Side-chain swaps in an antibody Fv against a ComEA protein

The target was a ComEA family DNA-binding protein from Motilimonas, possibly just one domain of it: MKLRTFIAASLFAVTSMSQVALAADTATDTGATQEITAVSQQVININTATEGELTKIKGVGEKKSKAIIAYRKEIGQFKNVDQLLEVDGIGQSILDNNKDLLAVK

The starting binder was this antibody Fv: VH: QVQLVQSGAEVKKPGSSVKVSCKTSGGTFDLYAINWVRQAPGQGPEWMGRVAPIDGSTNYAQKFQGRITITADKSTSTAYMELSSLTSEDTAIYYCARSVLFVKSKAFHYWGQGTLVTVSS VL: QSVLTQPPSASGTPGQRVTISCSGSSSNIGSGYVNWYQHLPGTAPKLLMSSNNIRASGVPARFSGSKSGTSASLAISGLRSEDEADYYCASADDSLSGVVFGGGTKLTVL

This is the structural model for those sequences.
Amino acid sequence: MKLRTFIAASLFAVTSMSQVALAADTATDTGATQEITAVSQQVININTATEGELTKIKGVGEKKSKAIIAYRKEIGQFKNVDQLLEVDGIGQSILDNNKDLLAVK
Amino acid sequence: QVQLVQSGAEVKKPGSSVKVSCKTSGGTFDLYAINWVRQAPGQGPEWMGRVAPIDGSTNYAQKFQGRITITADKSTSTAYMELSSLTSEDTAIYYCARSVLFVKSKAFHYWGQGTLVTVSS
Amino acid sequence: QSVLTQPPSASGTPGQRVTISCSGSSSNIGSGYVNWYQHLPGTAPKLLMSSNNIRASGVPARFSGSKSGTSASLAISGLRSEDEADYYCASADDSLSGVVFGGGTKLTVL
Repeated sequence: MKLRTFIAASLFAVTSMSQVALAADTATDTGATQEITAVSQQVININTATEGELTKIKGVGEKKSKAIIAYRKEIGQFKNVDQLLEVDGIGQSILDNNKDLLAVK
Repeated sequence: QVQLVQSGAEVKKPGSSVKVSCKTSGGTFDLYAINWVRQAPGQGPEWMGRVAPIDGSTNYAQKFQGRITITADKSTSTAYMELSSLTSEDTAIYYCARSVLFVKSKAFHYWGQGTLVTVSS
Repeated sequence: QSVLTQPPSASGTPGQRVTISCSGSSSNIGSGYVNWYQHLPGTAPKLLMSSNNIRASGVPARFSGSKSGTSASLAISGLRSEDEADYYCASADDSLSGVVFGGGTKLTVL
């Protein structure tokens, strides 16, 4: 049990893809202009995101994620990201800190 | 689909109590508050109070403090509102209505069908 | 006596635009959100607008809402006979730790 859990976690951390990072340190001759992040941030669509995906929003934990999902169900769907301000504990600073991460589409 | 189904109409004498039930079906009972709103003839709606079934916490309008008890039974997904010391001014249609906990607007998205309570001697 | 103030009646003819006002205070509309309900006698109230200007599911686009300061407004454009109903505004109220309603507006379609 412990060994299985440890191995799974370690192997995933080691083998998951930092191997892509490979690209960066192999320093291809075109790498300088490739600093633009092709490895883009994962955009979270707040109308389709799972509870787990919503917890990736900095400042949003388990309780707030459940509240977001409950509110989404009640209103049908979010029309814009600013509607998250309706949730207790989600203020403008959370939205500002995550604005490039959040979408409704 | 979420439905709130209330108990049937009641006729009460002054001085007695009434207990109205509100059963939720077709959705989760957690993360929502069950609110009670009444409307007397010729008057606007009046919020009476709410219960949060997740922890049983309540909040009552000051007008009803001391006469109202709102409870929830998670095992049956049913909320109850009991109003004591009834007078003819308590004659009204009583509604239960659901709002999302931890959301600032407090909008009531789902309503029960209403329970007429008539208080007459 | 209702905490929020609405005109007791409003009227219009089919196709017209009608506006229903709702006046509150800094402890309710001024610091929070306004919701609107449509109420047909013999039925439960129905959520029409939430959070000042968000239409509930299935509500036609000819309904719109707005808020300014301690006041709110519901507008119905392209008035239709089925819009004849009672309309109520509501808001959370910080000083009362609860929800407050307007007295209602009976809309008549002439």

Every structure and every change in binding here was computed, and none was measured. Numbering runs sequentially along each chain. Binder residues carry VH or VL, and residues without a prefix belong to the target.

Let us begin with the site, which took in a helical stretch from K66 to I75 and a helix end running into a loop, from L85 to I90. In CDR-H1, VH L31 and VH Y32 lay against the first stretch, while CDR-H3 spanned both. VH R98 formed a salt bridge with E74, and VH residues 102 to 105 ran along E86 to D88, making main-chain hydrogen bonds. The light chain helped from the side, with VL S51 hydrogen-bonded to Y71 and E86. Each mutant was built on the best design so far, the incumbent, and compared with it.

Mutant 1. VH L31Y was predicted to preserve affinity, and the starting design remained the incumbent. The leucine had rested on K66 and A70, whereas the bulkier tyrosine kept only K66 as the pose shifted. VH Y32 gained a hydrogen bond to the backbone of A70, and VH K104 lost one to the backbone of V87. The gains and losses may simply have cancelled.

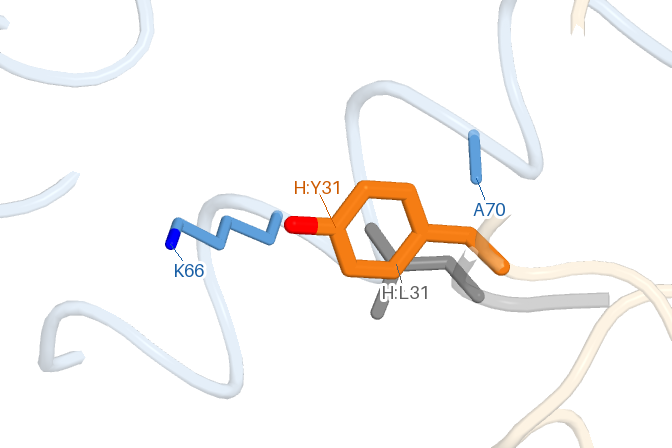
VH L31Y beside target K66 and A70, with the old side chain gray, the new one orange and the target's residues blue. These views use one predicted model apiece and draw its polar contacts as dashes; the description keeps to bonds found in a majority of the models.

Mutant 2. VH Y32H gave a binder expected to grip about as firmly as the incumbent, so it was not adopted. The tyrosine had leaned on A70 and E74, and the smaller histidine hydrogen-bonded to E74 instead. Again the pose moved and VH K104 let go of V87. A polar bond to the carboxylate was apparently a fair trade for aromatic packing.

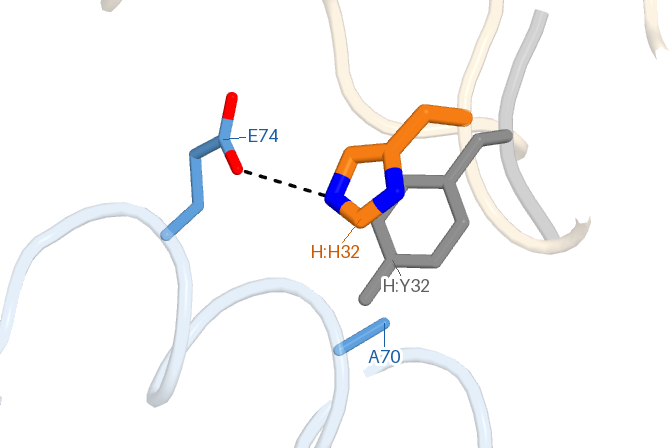
VH Y32H with target A70 and E74.

Mutant 3. VH L31G, VH F102H and VH S105Y together were dropped, with far worse predicted binding. No reliable complex emerged, so we can only reason from the old contacts. Glycine removed the side chain that had covered K66 and A70, histidine replaced the ring lying on D88, and tyrosine put bulk where a small serine had hydrogen-bonded to E86. Any of these could have been responsible.

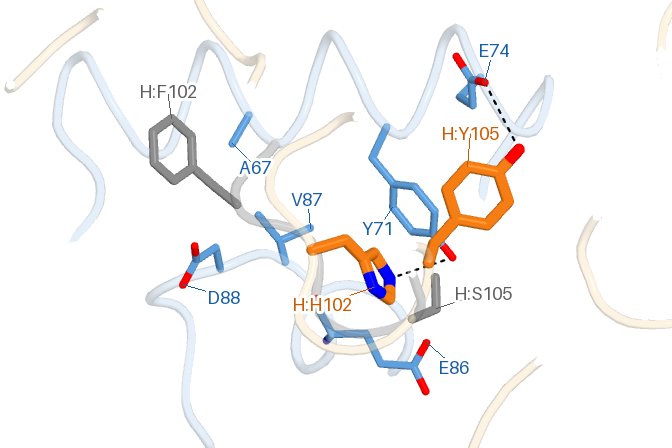
VH F102H and VH S105Y among target A67, Y71, E74, E86, V87 and D88.

Mutant 4. VH L31D was predicted to enhance affinity and became the incumbent. This CDR-H1 aspartate still touched A70 but no longer K66. Elsewhere, VH F102 came to rest on K63, and VH K104 lost its bond to the V87 backbone. A negative charge might suit a helix carrying K66 and K73, but no salt bridge appeared, so the contacts explained the gain only in part.

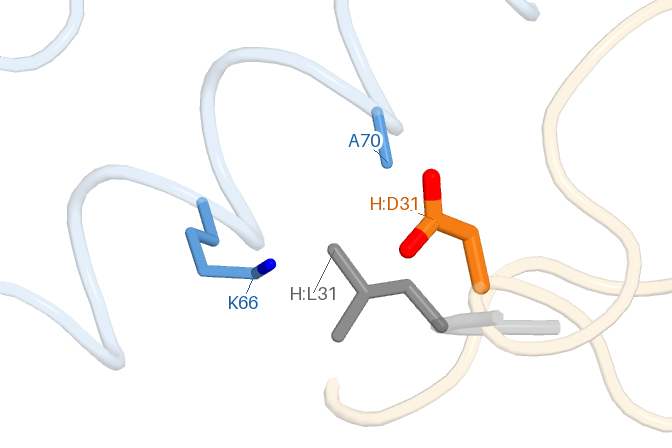
VH L31D with target K66 and A70.

Mutant 5. VH V100P yielded a binder modelled to hold the target less firmly, and it was set aside. In CDR-H3, the valine had sat against A70, Y71 and E74, while proline kept Y71 and E74 but lost A70. Proline also restricts the backbone, and in this setting the loop may have fitted the helix less snugly.

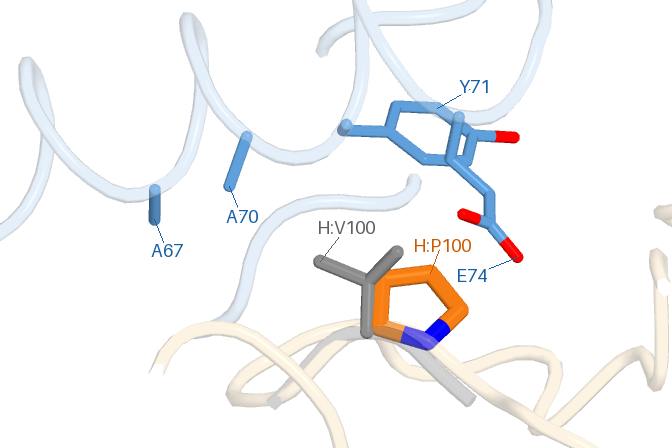
VH V100P facing target A67, A70, Y71 and E74.

Mutant 6. VH D31E was a drop, with weaker predicted binding. Glutamate touched A70 just as aspartate had, and VH S105 even picked up a main-chain hydrogen bond to E86, so the contacts did not account for the loss. Because the charge was unchanged, negative charge alone was evidently not enough here. Perhaps the longer, more flexible side chain cost something without reaching a new partner.

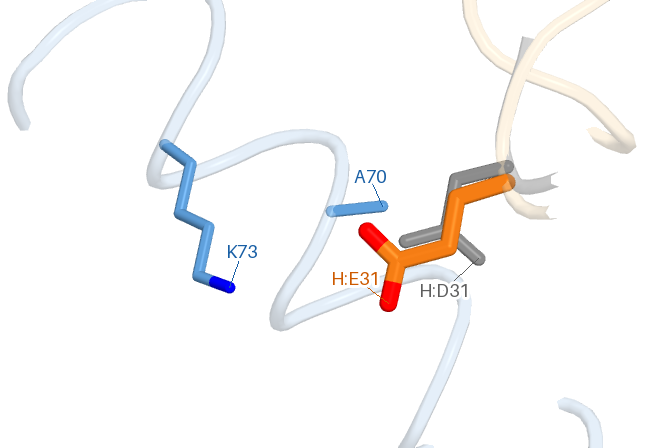
VH D31E near target A70 and K73.

Mutant 7. The combination of VH Y32K, VH V100S and VH K104V was predicted to lower affinity sharply, and the incumbent stayed. The complex could not be placed with confidence. The swaps removed a ring from E74, made the contact with A70 and Y71 smaller and more polar, and took away the lysine amine that had bonded to the backbones of L85 and I90. Both halves of the site were disturbed at once, so the blame could not be divided.

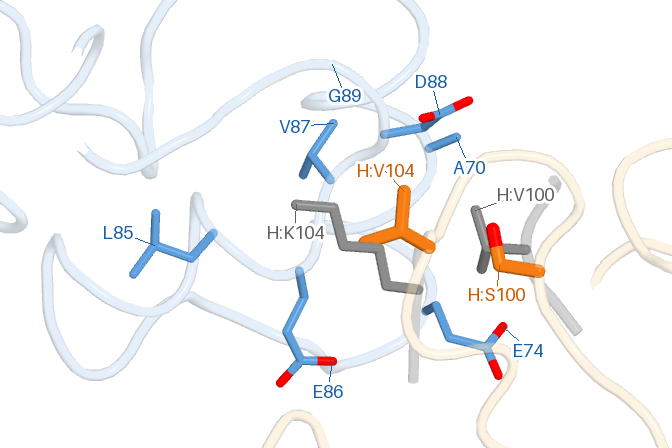
VH K104V and VH V100S with target A70, E74 and L85 through G89.

Mutant 8. VH R98Y, VH F102W and VH Y110K, all in CDR-H3, produced a looser computed grip and were not kept. At VH 98, the salt bridge to E74 became a neutral hydrogen bond with some packing. Tryptophan at VH 102 kept the contacts with D88 but lost K63, and lysine at VH 110 found no lasting partner where tyrosine had lain against E74. VH S105 also lost its bond to E86, and VH H109 its contact with I75. Weaker support around E74 was a plausible cause, though no swap was tested alone.

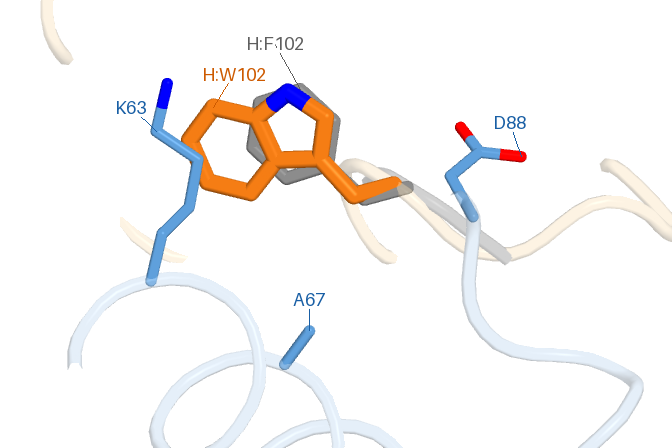
VH F102W with target K63, A67 and D88.

Mutant 9. VH L101V, VH F102G and VL D94S made a keeper, predicted to bind better, and all three passed into the new incumbent. VH 101 only grazed A67 before and after, and VL 94, in CDR-L3, stayed clear of the target. Glycine at VH 102 gave up the packing on K63 and D88 but retained the main-chain hydrogen bond to D88, so the ring was dispensable in this setting. No new contact explained the gain. A freer loop backbone, or one less negative charge facing an acidic site, might have helped.

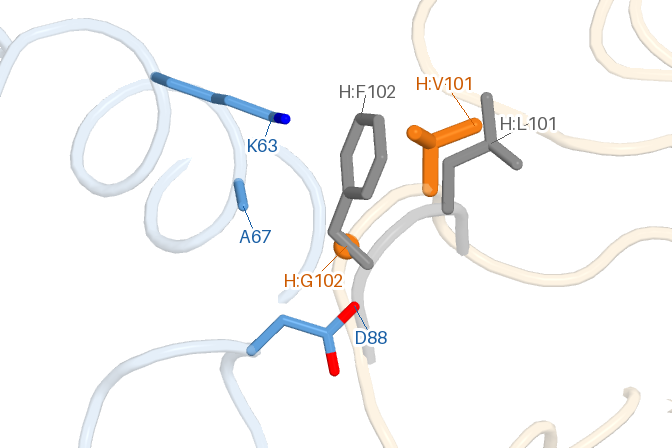
VH F102G and VH L101V with target K63, A67 and D88.

Mutant 10. VH G102D came out as affinity-lowering in the prediction, and glycine stayed. The main-chain bond to D88 survived, but the added side chain pressed against D88 and brought two carboxylates close together. Repulsion between like charges was the likely cost.

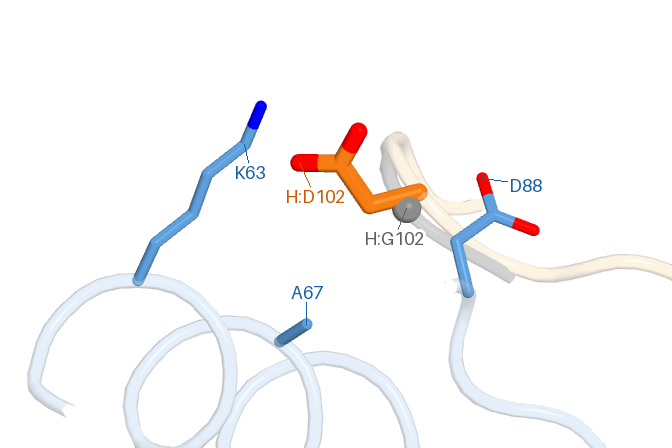
VH G102D with target K63, A67 and D88.

Mutant 11. VH D31Y, VH V100P, VH K106N and VL V99T gave a binder expected to grip more firmly, and it took over as the incumbent. Where aspartate had touched only A70, tyrosine lay on K66 and I69 and hydrogen-bonded to E51 on another helix. Proline retained the valine's contacts with A70, Y71 and E74, and neither VH 106 nor VL 99 engaged the target before or after. Framework residue VH V2 now reached K73, and VH Y32 both packed on A70 and bonded to its backbone. Against that, hydrogen bonds were lost from VH K104 to I90, VH S105 to E86 and VL R55 to K79.

Recall that tyrosine at VH 31 had made no predicted difference in mutant 1, and that proline at VH 100 had hurt in mutant 5. Here both made contacts they had lacked before, which suggests that their value depended on the surrounding sequence. No single swap could take the credit.

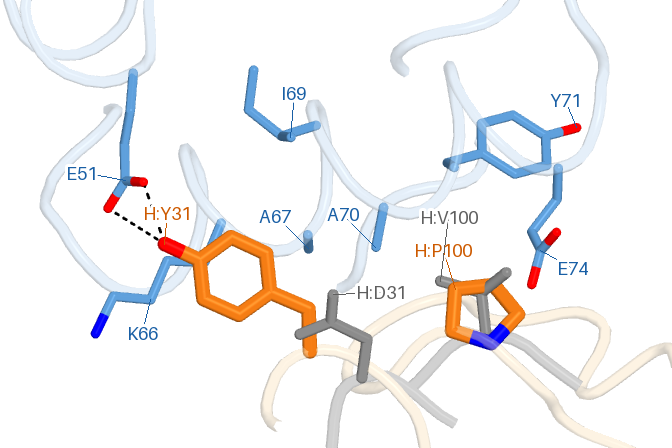
VH V100P and VH D31Y with target E51, K66, A67, I69, A70, Y71 and E74.

Mutant 12. VH K104Y was discarded, its predicted binding far worse. No trustworthy pose was found. The lysine had stretched across E86, V87 and D88, bonding to E86 through its main chain and to the L85 backbone through its amine. Carbonyl oxygens exposed at a helix end welcome a positive charge on a slender arm, which a neutral, rigid ring cannot supply. As a lone swap, this was the clearest sign that the lysine served as an anchor.

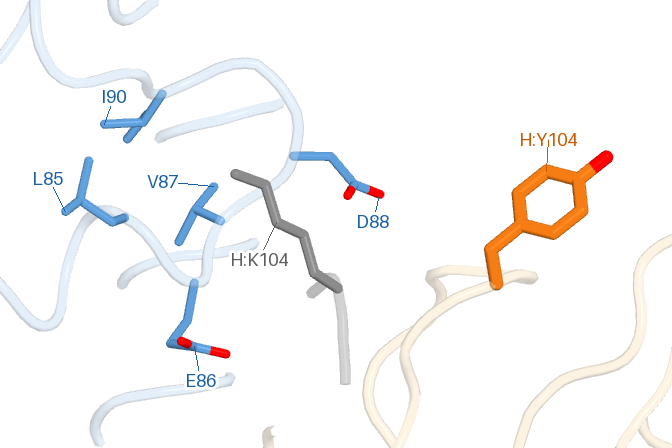
VH K104Y laid onto the earlier design's pose, with target L85, E86, V87, D88 and I90.

Mutant 13. VH Y31W, VH P100Y and VH Y110W were computed to cut affinity steeply, leaving the incumbent in place. The binder had no dependable placement. Tryptophan at VH 31 lacked the hydroxyl that had reached E51, tyrosine at VH 100 was much larger than the proline seated on A70, Y71 and E74, and VH 110 also grew beside E74. Crowding along the helix seemed possible, but the three effects could not be separated.

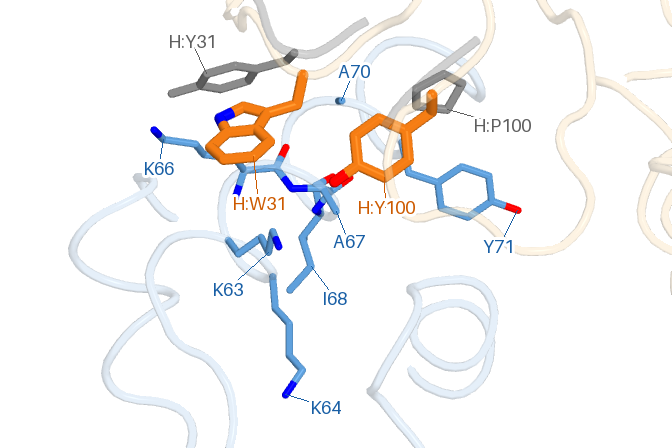
VH P100Y and VH Y31W laid onto the earlier design's pose, with target K63, K64, K66, A67, I68, A70 and Y71.

Mutant 14. VH I54W, VH K104L and VL S57Y yielded a far weaker predicted grip and were rejected. The binding mode was left uncertain. VH I54, in CDR-H2, had made no regular contact, and VL S57, in CDR-L2, had only brushed I75. Leucine at VH 104 had no amine to offer the L85 backbone. Given mutant 12, that swap was the leading suspect, although the new aromatic rings could not be cleared.

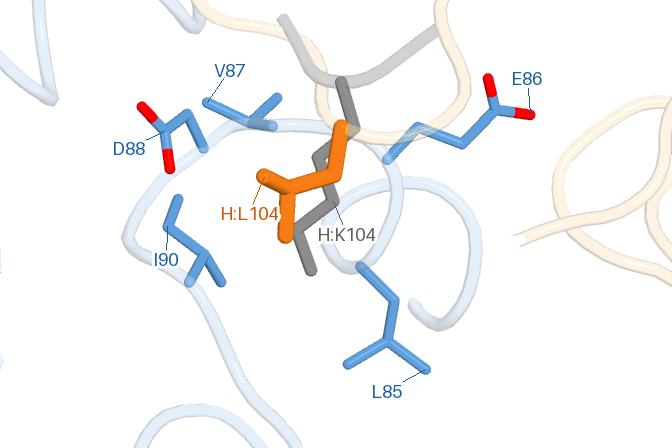
VH K104L with target L85, E86, V87, D88 and I90.

Mutant 15. VH G102A, VH H109P and VL S51N were a drop, expected to bind far worse, and the incumbent stood. No convincing complex was available to inspect. Alanine added a methyl group next to D88, proline replaced a histidine resting on E74 and may have bent the base of CDR-H3, and asparagine displaced the serine bonded to E86. Since VH 102 had earlier accommodated phenylalanine, the small methyl group was not an obvious culprit.

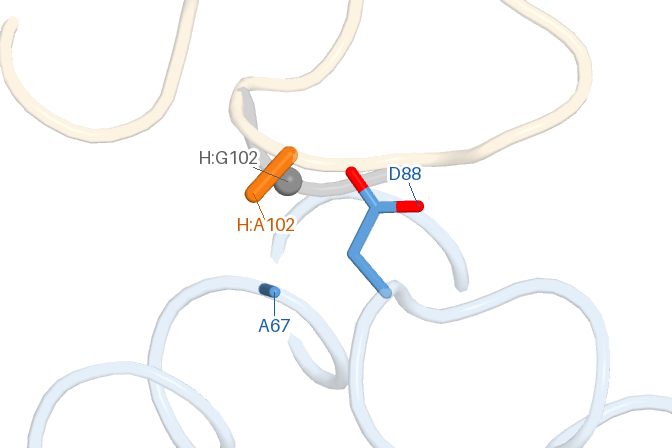
VH G102A with target A67 and D88.

The best design overall was therefore mutant 11, with a confidently modelled interface and far better predicted binding than the start. It carried VH L31Y, VH V100P, VH L101V, VH F102G, VH K106N, VL D94S and VL V99T.

Its sequence was: VH: QVQLVQSGAEVKKPGSSVKVSCKTSGGTFDYYAINWVRQAPGQGPEWMGRVAPIDGSTNYAQKFQGRITITADKSTSTAYMELSSLTSEDTAIYYCARSPVGVKSNAFHYWGQGTLVTVSS VL: QSVLTQPPSASGTPGQRVTISCSGSSSNIGSGYVNWYQHLPGTAPKLLMSSNNIRASGVPARFSGSKSGTSASLAISGLRSEDEADYYCASADSSLSGTVFGGGTKLTVL

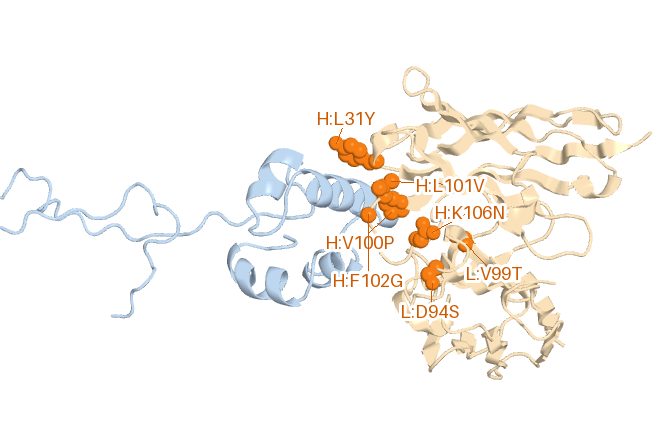
The whole final complex, with the target pale blue, the binder pale orange and the side chains that differ from the start as orange spheres.

So what did this target want? At the L85 to D88 turn, the predictions favored lysine at VH 104, since every mutant that replaced it fared far worse. They also favored main-chain pairing with D88 at VH 102, where glycine sufficed. The best design kept VH V103 against Y71 and E86, and a small hydrogen-bonding serine at VL 51 for E86.

Along the helix, the favored designs paired E74 with arginine at VH 98 and surrounded it with rings at VH 32, VH 109 and VH 110. They placed a compact nonpolar residue at VH 100, over A70 and Y71. Proline there, like tyrosine at VH 31 reaching E51, belonged to an improvement only when other swaps came with it, and otherwise valine and aspartate were the favored choices. The predictions argued against replacing VH K104, putting an acid beside D88, or lengthening aspartate to glutamate at VH 31. More tentatively, they also argued against giving up the E74 salt bridge or adding several bulky rings at once.